# Edits to a nanobody against transcription-repair coupling factor

The target was transcription-repair coupling factor from Gammaproteobacteria, possibly a single domain of it.

Target sequence: MEMLEQAVEALKEGKEPSLDDLLREQTEVELRIPALLPEDYIPDINTRLSLYKRIASVGNDGQLTELKVELIDRFGPLPDATKNLLEVSKIKLSAANIKVDKVEAHEKGGFIEFYPDADINPMYLVKLLQTEPQKYAMDGPTKIKFMQSLVDRRDRINFVHNLIERFAQNRAA

Starting nanobody, numbered sequentially rather than by an antibody scheme: QVQLQESGGGLVQAGGSLRLSCAASGSISDIYILTWYRQAPGKQREWVATMYSGYPNNYASSVEGRFTLSRDNAKNTVYLQMNSLKPEDTAVYYCNLKDSNGNYWGQGTQVTVSS

In silico complex, binder last:
């Protein structure tokens, strides 16, 4: 209810609702890329709001794939911003699985911040820090910064997703 | 399995010093992350400092230059030396240890800094 009201208020003010605002207890992912359902792709405001809520509510990759097929069937080929919206949703699923609180990325790098109760494997973390010290650094107990050029939006998405998957594959027993 | 015990808290005047200890009992991995947190009444838990095996120690900006982590491997103990204490440092201090087998918390030790 509250998420729908916030999204409706944003759209009435001519703003696009963020995926994070539509979900309460969600991992926050900010990649500084266009990630939305454009008005010229889906003109009806209520349809966009319903789809934002459905995208934000997916629990696995299968449901996300089903939504992707539905979008193409109903509205045609995905705009780049909608492809990005689906990729951000996929990253959120993977990040939530390993108790990530927030991910940010921009043209020069970003960070992953875990909840304190996340089962981060210290051996894997120390390996990254020692073998690639110009690329990774710690900022607090559970926030790892990454430093590299991520100007290309596809590279940024892929880098963030792959890093999250590596932490998932190497989490503590 | 692993049990953590904080000690060394107490009452001290502003400008004073205390040394907190976090002693681990049981079997811990050679590589671990040990973090000090603190929590004042009515406030959220706040990060203070982190010791990483094989990486430089890291400190919150509010304590950097005043607090120092060190360890005694023979005693499986990590210390937090707290100098130039301020009333704002008043809190219960907790240690947290992560290793490849688990994530462990101590029960906390009270630090009170009077003006």
């Amino acid at each position: 209810m509250e998420m729908l009201e916030q999204a409706v208020e944003a759209l009435k003010e001519g703003k696009e609702p963020s995926l994070d605002d539509l979900l309460r207890e969600q991992t926050e992912v900010e990649l500084r890329i266009p990630a939305l359902l454009p008005e010229d792709y889906i003109p009806d405001i209520n349809t966009r709001l319903s789809l934002y809520k459905r995208i934000a509510s997916v629990g696995n990759d299968g449901q996300l794939t089903e939504l992707k097929v539905e979008l193409i069937d109903r509205f045609g080929p995905l705009p780049d911003a909608t492809k990005n919206l689906l990729e951000v949703s996929k990253i959120k699923l993977s990040a939530a699985n390993i108790k990530v609180d927030k991910v940010e990325a921009h043209e020069k790098g970003g960070f992953i911040e875990f909840y304190p109760d996340a089962d981060i494997n210290p051996m894997y973390l120390v390996k990254l820090l020692q073998t690639e010290p110009q690329k990774y650094a710690m900022d607090g107990p559970t926030k790892i910064k990454f430093m590299q050029s991520l100007v290309d939006r596809r590279d940024r998405i892929n880098f963030v997703h792959n890093l999250i998957e590596r932490f998932a594959q190497n989490r503590a027993a | 399995q692993v049990q953590l015990q904080e000690s060394g808290g107490g009452l001290v005047q502003a400008g004073g010093s205390l040394r907190l200890s976090c002693a681990a009992s049981g079997s811990i991995s050679d590589i671990y992350i040990l973090t000090w947190y603190r929590q004042a009444p009515g406030k959220q838990r706040e990060w203070v400092a982190t010791m990483y095996s094989g990486y430089p120690n890291n400190y919150a900006s509010s304590v950097e230059g005043r607090f120092t982590l060190s360890r005694d491997n023979a005693k499986n103990t990590v210390y937090l030396q707290m100098n130039s204490l301020k009333p704002e440092d008043t809190a219960v201090y907790y240690c947290n240890l992560k290793d490849s087998n688990g994530n462990y918390w101590g029960q906390g030790t009270q630090v009170t800094v009077s003006s």

All structures and binding outcomes described here were computed, and none was tested by experiment.

(1) K98P replaced the binder's CDR3 Lys98, which hydrogen-bonded to the backbone of target loop residues Pro116 and Ala118. Introducing it was predicted to lower binding relative to the starting design, which remained the incumbent (the best design so far). The nanobody docked differently, with Pro98 against target Leu129. Proline cannot donate hydrogen bonds, so it probably removed an anchor that had oriented the binder.

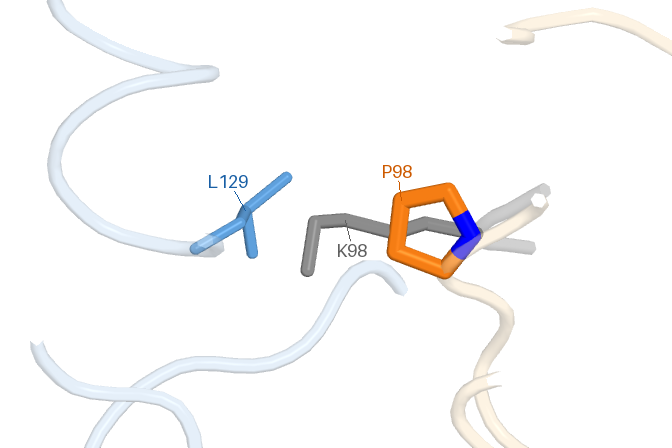
K98P near target Leu129, with the old binder laid onto the new pose; in the close-ups, old side chains are gray, new ones orange and target residues blue. Here and below, any dashes link polar atoms that lie close in one sampled model; the discussion ignores those that don't recur across predictions.

(2) G54L added a side chain to CDR2 Gly54, whose backbone hydrogen-bonded to Gln130 of the target helix. The predicted outcome for engagement of the target was a loss, and the edit was dropped. The complex could not be modelled reliably. Leucine may have crowded the helix or disfavored a turn that glycine adopts easily.

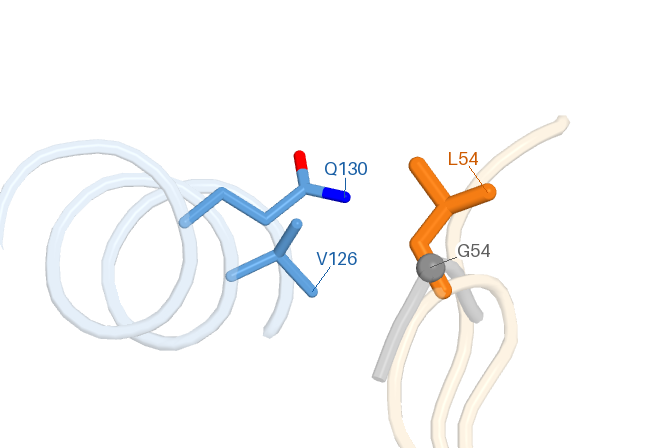
G54L with target Val126 and Gln130.

(3) N58Q lengthened CDR2 Asn58, which hydrogen-bonded to the backbone of Met138 in a target strand. With this edit in place, predicted binding rose, and the design became the incumbent. Gln58 kept that bond, added another to the backbone of target Gly140 and lay against Met138. The extra methylene apparently gave the amide better reach along the exposed main chain.

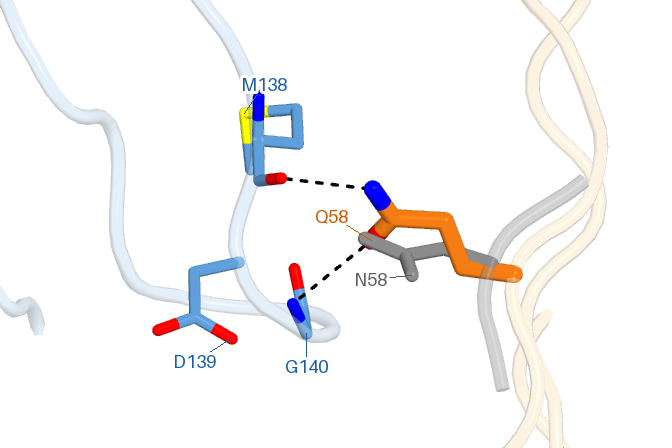
N58Q with target Met138, Asp139 and Gly140.

(4) I33G removed the side chain of CDR1 Ile33, which rested on target Pro122. Introducing it into the binder sharply lowered predicted affinity, and Ile33 was retained. No dependable binding arrangement emerged. Glycine probably left the proline ring uncovered and may also have loosened CDR1.

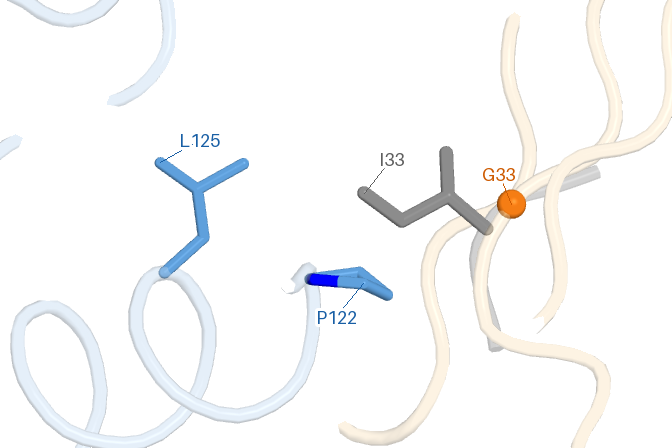
I33G with target Pro122 and Leu125.

(5) Y52E/S53W/Y55N changed three CDR2 residues. Tyr52 lay against target Met138 and hydrogen-bonded to the Gly140 backbone, while Ser53 grazed target Val126. Tyr55 contacted target Leu129 and Met138 and hydrogen-bonded to the latter's backbone. Introducing these edits was predicted to lower binding greatly, and none was kept. The binder's placement became uncertain. Exchanging two aromatic rings for shorter polar groups plausibly stripped cover from a hydrophobic patch, although the individual effects could not be separated.

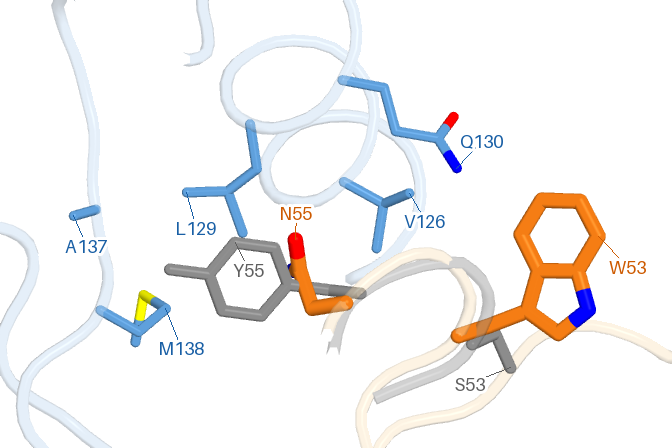
Y55N and S53W, with the variant laid onto the earlier design's pose, beside target Val126, Leu129, Gln130, Ala137 and Met138.

(6) Y32W enlarged CDR1 Tyr32, which made only marginal contact with target Pro122. The computed outcome for engagement was a loss, so the incumbent stood. Trp32 remained just as peripheral, and binder Ser100 gained a hydrogen bond to target Asn121. These contacts did not explain the decline.

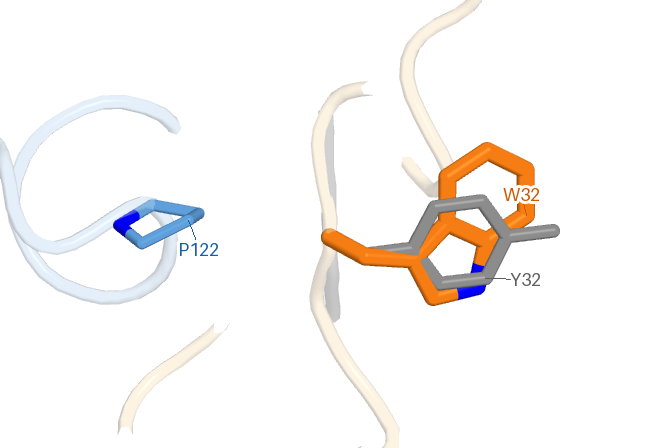
Y32W with target Pro122.

(7) S53T/G54M/Y55F altered the tip of CDR2, where Ser53 brushed target Val126, Gly54 bonded to target Gln130, and Tyr55 covered target Leu129 and Met138 while bonding to the Met138 backbone. With these edits in place, predicted binding fell steeply, and all were discarded. Thr53 made no consistent contact, Met54 met Val126, and Phe55 lay on Val126, Leu129 and Gln130. Binder Tyr37 gained contact with target Pro116, while binder Ile31 left Val126. The new nonpolar contacts apparently failed to compensate for the hydrogen bonds lost at positions 54 and 55.

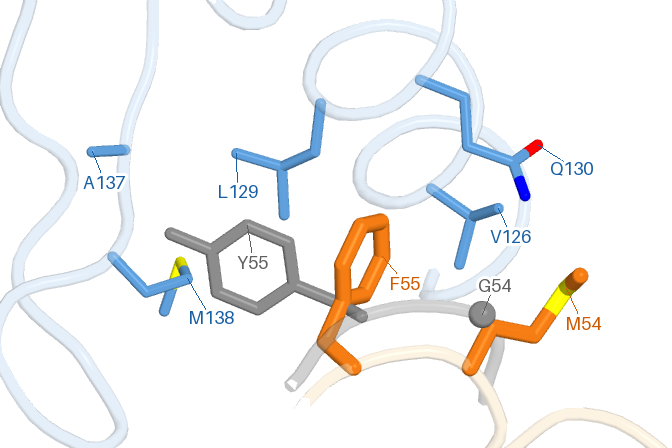
Y55F and G54M with target Val126, Leu129, Gln130, Ala137 and Met138.

(8) Y55F alone removed the hydroxyl of binder Tyr55, which bridged target Leu129 and Met138 and bonded to the Met138 backbone. Introducing it into the binder lowered predicted affinity, and it was not kept. Phe55 contacted the helix at Val126, Leu129 and Gln130 but no longer Met138. Binder Gly54 also lost its bond to Gln130, and binder Gln58 its packing against Met138. The hydroxyl probably tethered the ring to the strand and so positioned its neighbors. The larger loss in design 7 suggested an added cost from S53T, G54M or both.

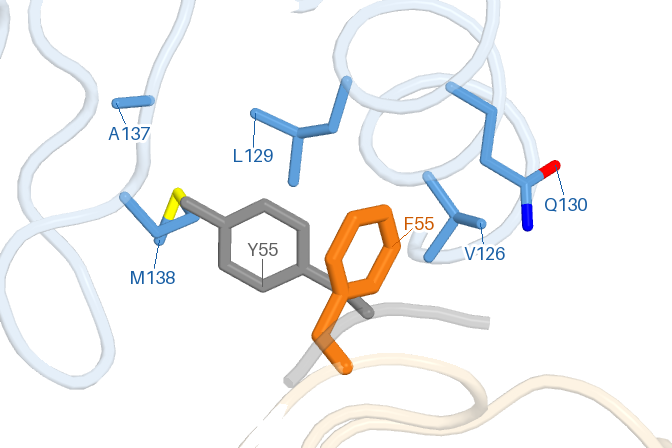
Y55F with target Val126, Leu129, Gln130, Ala137 and Met138.

(9) Y55T put a small hydroxyl-bearing residue in place of binder Tyr55, the link between target Leu129 and Met138. Introducing it was predicted to lower binding severely, and the incumbent was unchanged. The model gave no trustworthy docking. Threonine was presumably too short either to cover the patch or to bring its hydroxyl to the strand.

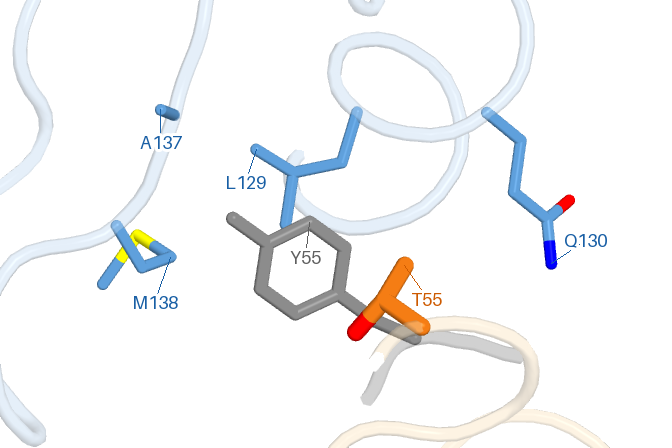
Y55T with target Leu129, Gln130, Ala137 and Met138.

(10) S100K replaced CDR3 Ser100, which shared a main-chain hydrogen bond with the target's last residue, Ala173. The predicted outcome for engagement was essentially no change, and Ser100 stayed. Lys100 preserved the bond and added contact with target Met123. A bond between backbones needs no particular side chain, which may explain why lysine was tolerated.

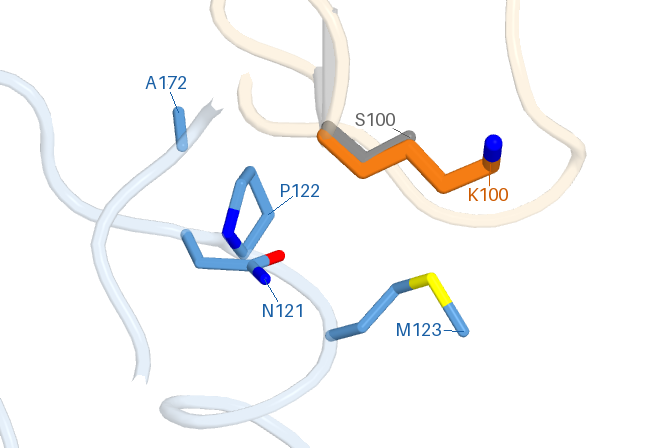
S100K with target Asn121, Pro122, Met123 and Ala172.

(11) Y55P substituted proline for binder Tyr55, again removing the ring that lay on target Leu129 and Met138 and bonded to the Met138 backbone. With it in place, predicted binding fell sharply, and the edit was rejected. No reliable complex was obtained. Proline offered neither aromatic surface nor a hydroxyl, and may also have distorted the CDR2 turn.

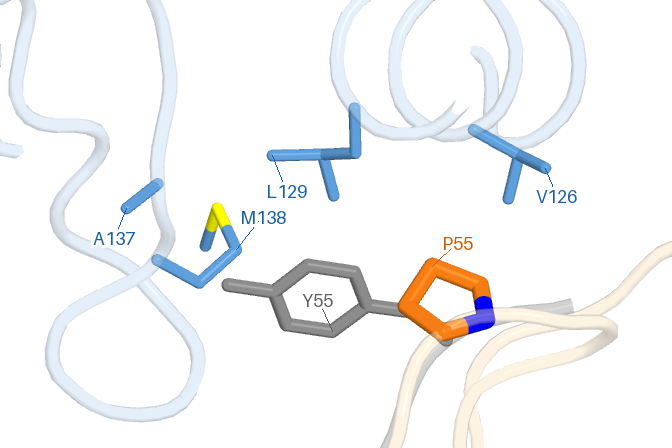
Y55P with target Val126, Leu129, Ala137 and Met138.

(12) S100Y placed an aromatic ring on binder Ser100, the main-chain partner of target Ala173. Introducing it into the binder lowered predicted affinity, and the incumbent was retained. Tyr100 kept the backbone bond and gained nothing, so the contacts left the loss unexplained. A rigid ring may have been harder to accommodate than flexible lysine.

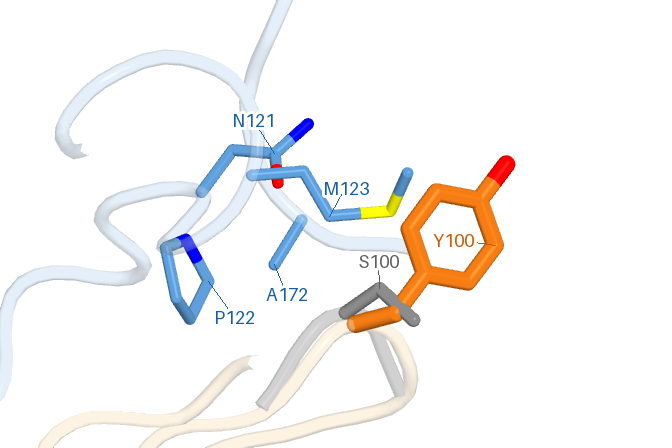
S100Y with target Asn121, Pro122, Met123 and Ala172.

(13) T50V exchanged the hydroxyl of CDR2 Thr50 for a methyl group; in the incumbent, this residue only skimmed target Pro141. Introducing the edit was predicted to raise binding, and it was carried forward with N58Q. Val50 fitted against target Gly140 and Pro141, and framework Tyr37 gained contact with target Pro116. A nonpolar group of nearly the same size probably suited the proline ring better.

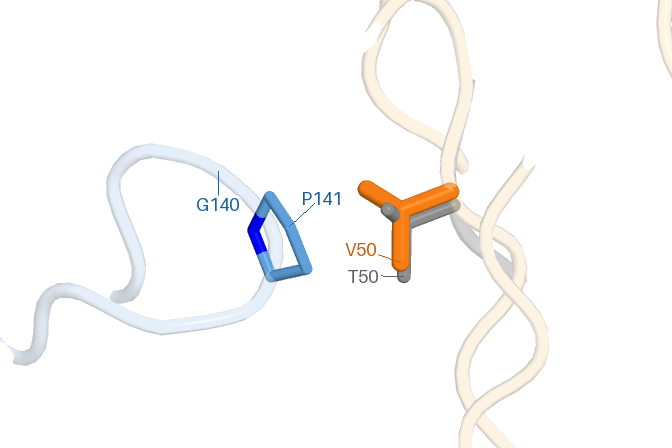
T50V with target Gly140 and Pro141.

(14) I33Q put a polar residue in place of binder Ile33, which sat on target Pro122. The computed outcome for engagement was little or no change, and Ile33 was kept. Gln33 still covered Pro122 and added a hydrogen bond to the target Pro141 backbone, while binder Ser100 bonded to target Asn121. Together with I33G, this suggested that the position needed enough side chain to cover the proline but could accept a polar tip.

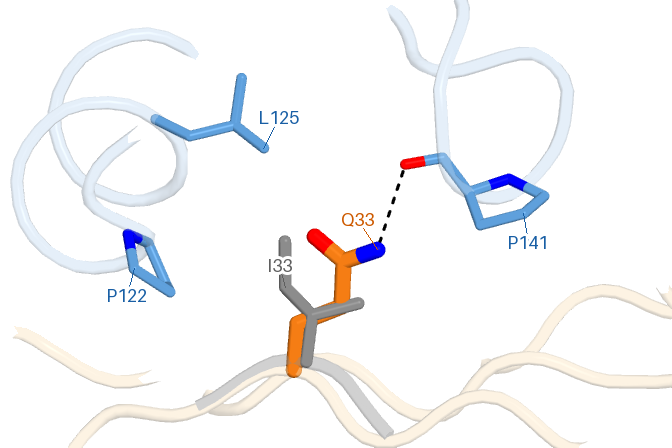
I33Q with target Pro122, Leu125 and Pro141.

(15) Y32F/S53I/D99L made a peripheral residue in each CDR more hydrophobic. Tyr32 had grazed target Pro122, Ser53 target Val126, and Asp99 target Ile120, Pro122 and Ala172. With these edits in place, predicted binding rose, and all three entered the incumbent. The new residues made the same faint contacts. Binder Asn103 gained contact with target Asp117, while binder Ile31 lost target Val126 and binder Val50 lost target Gly140. Removing polar groups beside nonpolar surface may have helped, but the contacts gave no clear explanation, and no single edit could be credited.

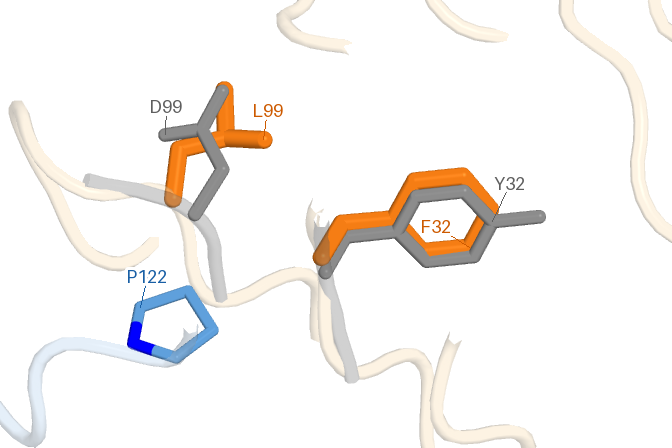
D99L and Y32F with target Pro122.

(16) I53V shortened the newly installed binder Ile53, which lay at the edge of contact with target Val126. Introducing it into the binder left predicted affinity about the same, and Ile53 remained. Val53 was equally marginal, and binder Ile31 regained contact with Val126. The deleted carbon apparently contributed little.

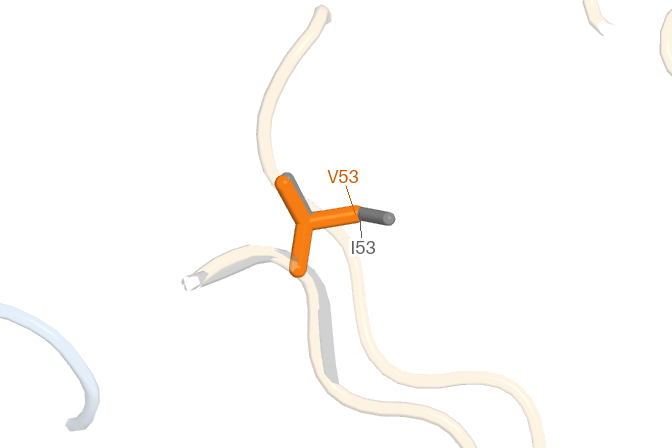
I53V, with no target residue near enough to be drawn.

(17) N101S shortened CDR3 Asn101, which made only glancing contact with target Ala173. Introducing it was predicted to leave binding largely intact, and the incumbent stood. Ser101 stayed on the fringe, and binder Ser100 gained a hydrogen bond to target Asn121. That bond had also appeared in designs 6 and 14 without any overall gain, suggesting that it mattered little.

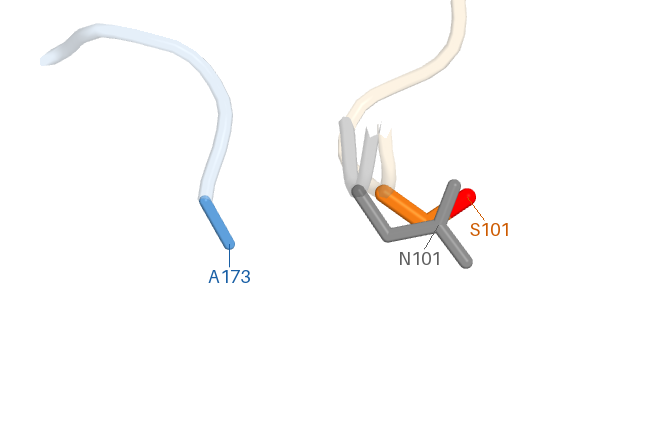
N101S with target Ala173.

(18) V50I added one carbon to binder Val50, which lay against target Pro141. The predicted outcome for engagement was a large loss, and Val50 was kept. Ile50 contacted target Gly140 and Pro141, and binder Tyr37 also met Pro141, so the contacts alone did not account for the drop. Since valine had outperformed both threonine and isoleucine, the site probably favored a nonpolar group within a tight size limit.

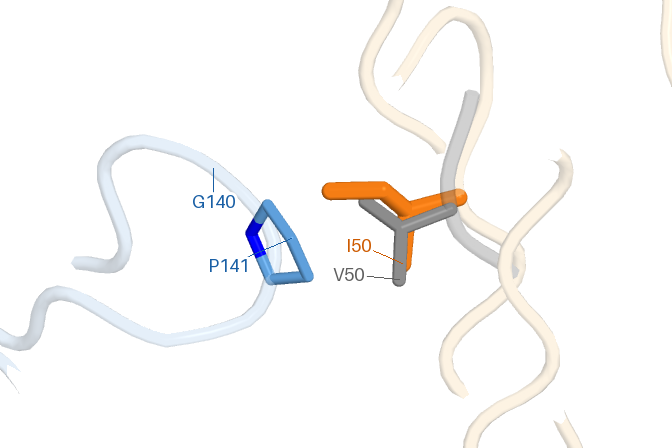
V50I with target Gly140 and Pro141.

The best overall was design 15, which carried Y32F/T50V/S53I/N58Q/D99L. It had a confidently modelled interface and was predicted to bind far better than the starting nanobody.

Final sequence: QVQLQESGGGLVQAGGSLRLSCAASGSISDIFILTWYRQAPGKQREWVAVMYIGYPNQYASSVEGRFTLSRDNAKNTVYLQMNSLKPEDTAVYYCNLKLSNGNYWGQGTQVTVSS

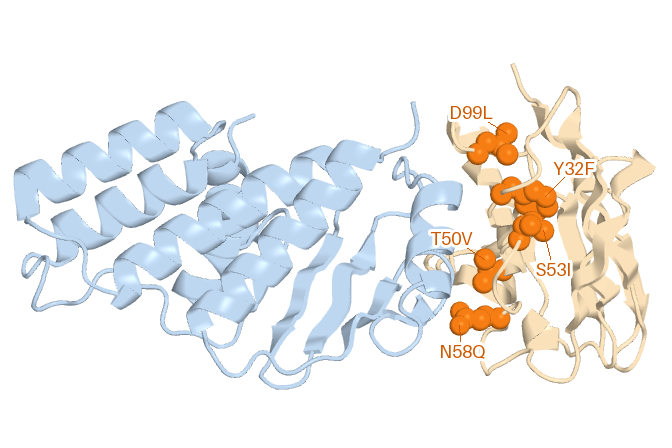
The final complex, with the target in pale blue, the binder in pale orange and side chains that differ from the start as orange spheres.

The predictions favored a binder that covered the target's exposed hydrophobic residues while hydrogen-bonding to the backbone beside them. In CDR2, Tyr55 appeared to need both its ring, for target Leu129 and Met138, and its hydroxyl, for the strand. Gln58 suited the target's Met138–Gly140 backbone better than asparagine, and Val50 suited target Pro141. Tyr52 also engaged Met138 and Gly140 but was never changed alone. Glycine was preferred at binder position 54, next to target Gln130.

Elsewhere, the predictions favored isoleucine or glutamine at binder position 33 to cover target Pro122, and Lys98 to hold the target's Pro116–Ala118 backbone. Binder Ile31, Thr35, Tyr37, Trp47, Asn103 and Trp105 also contributed contacts but were not varied. At the binder's rim, hydrophobic residues at 32, 53 and 99 were favored as a group, while valine at 53, lysine at 100 and serine at 101 were neutral. The changes to avoid, by these predictions, were any tested replacement of Tyr55, glycine at 33, proline at 98, and added bulk in the form of Trp32, Ile50, Leu54 or Tyr100.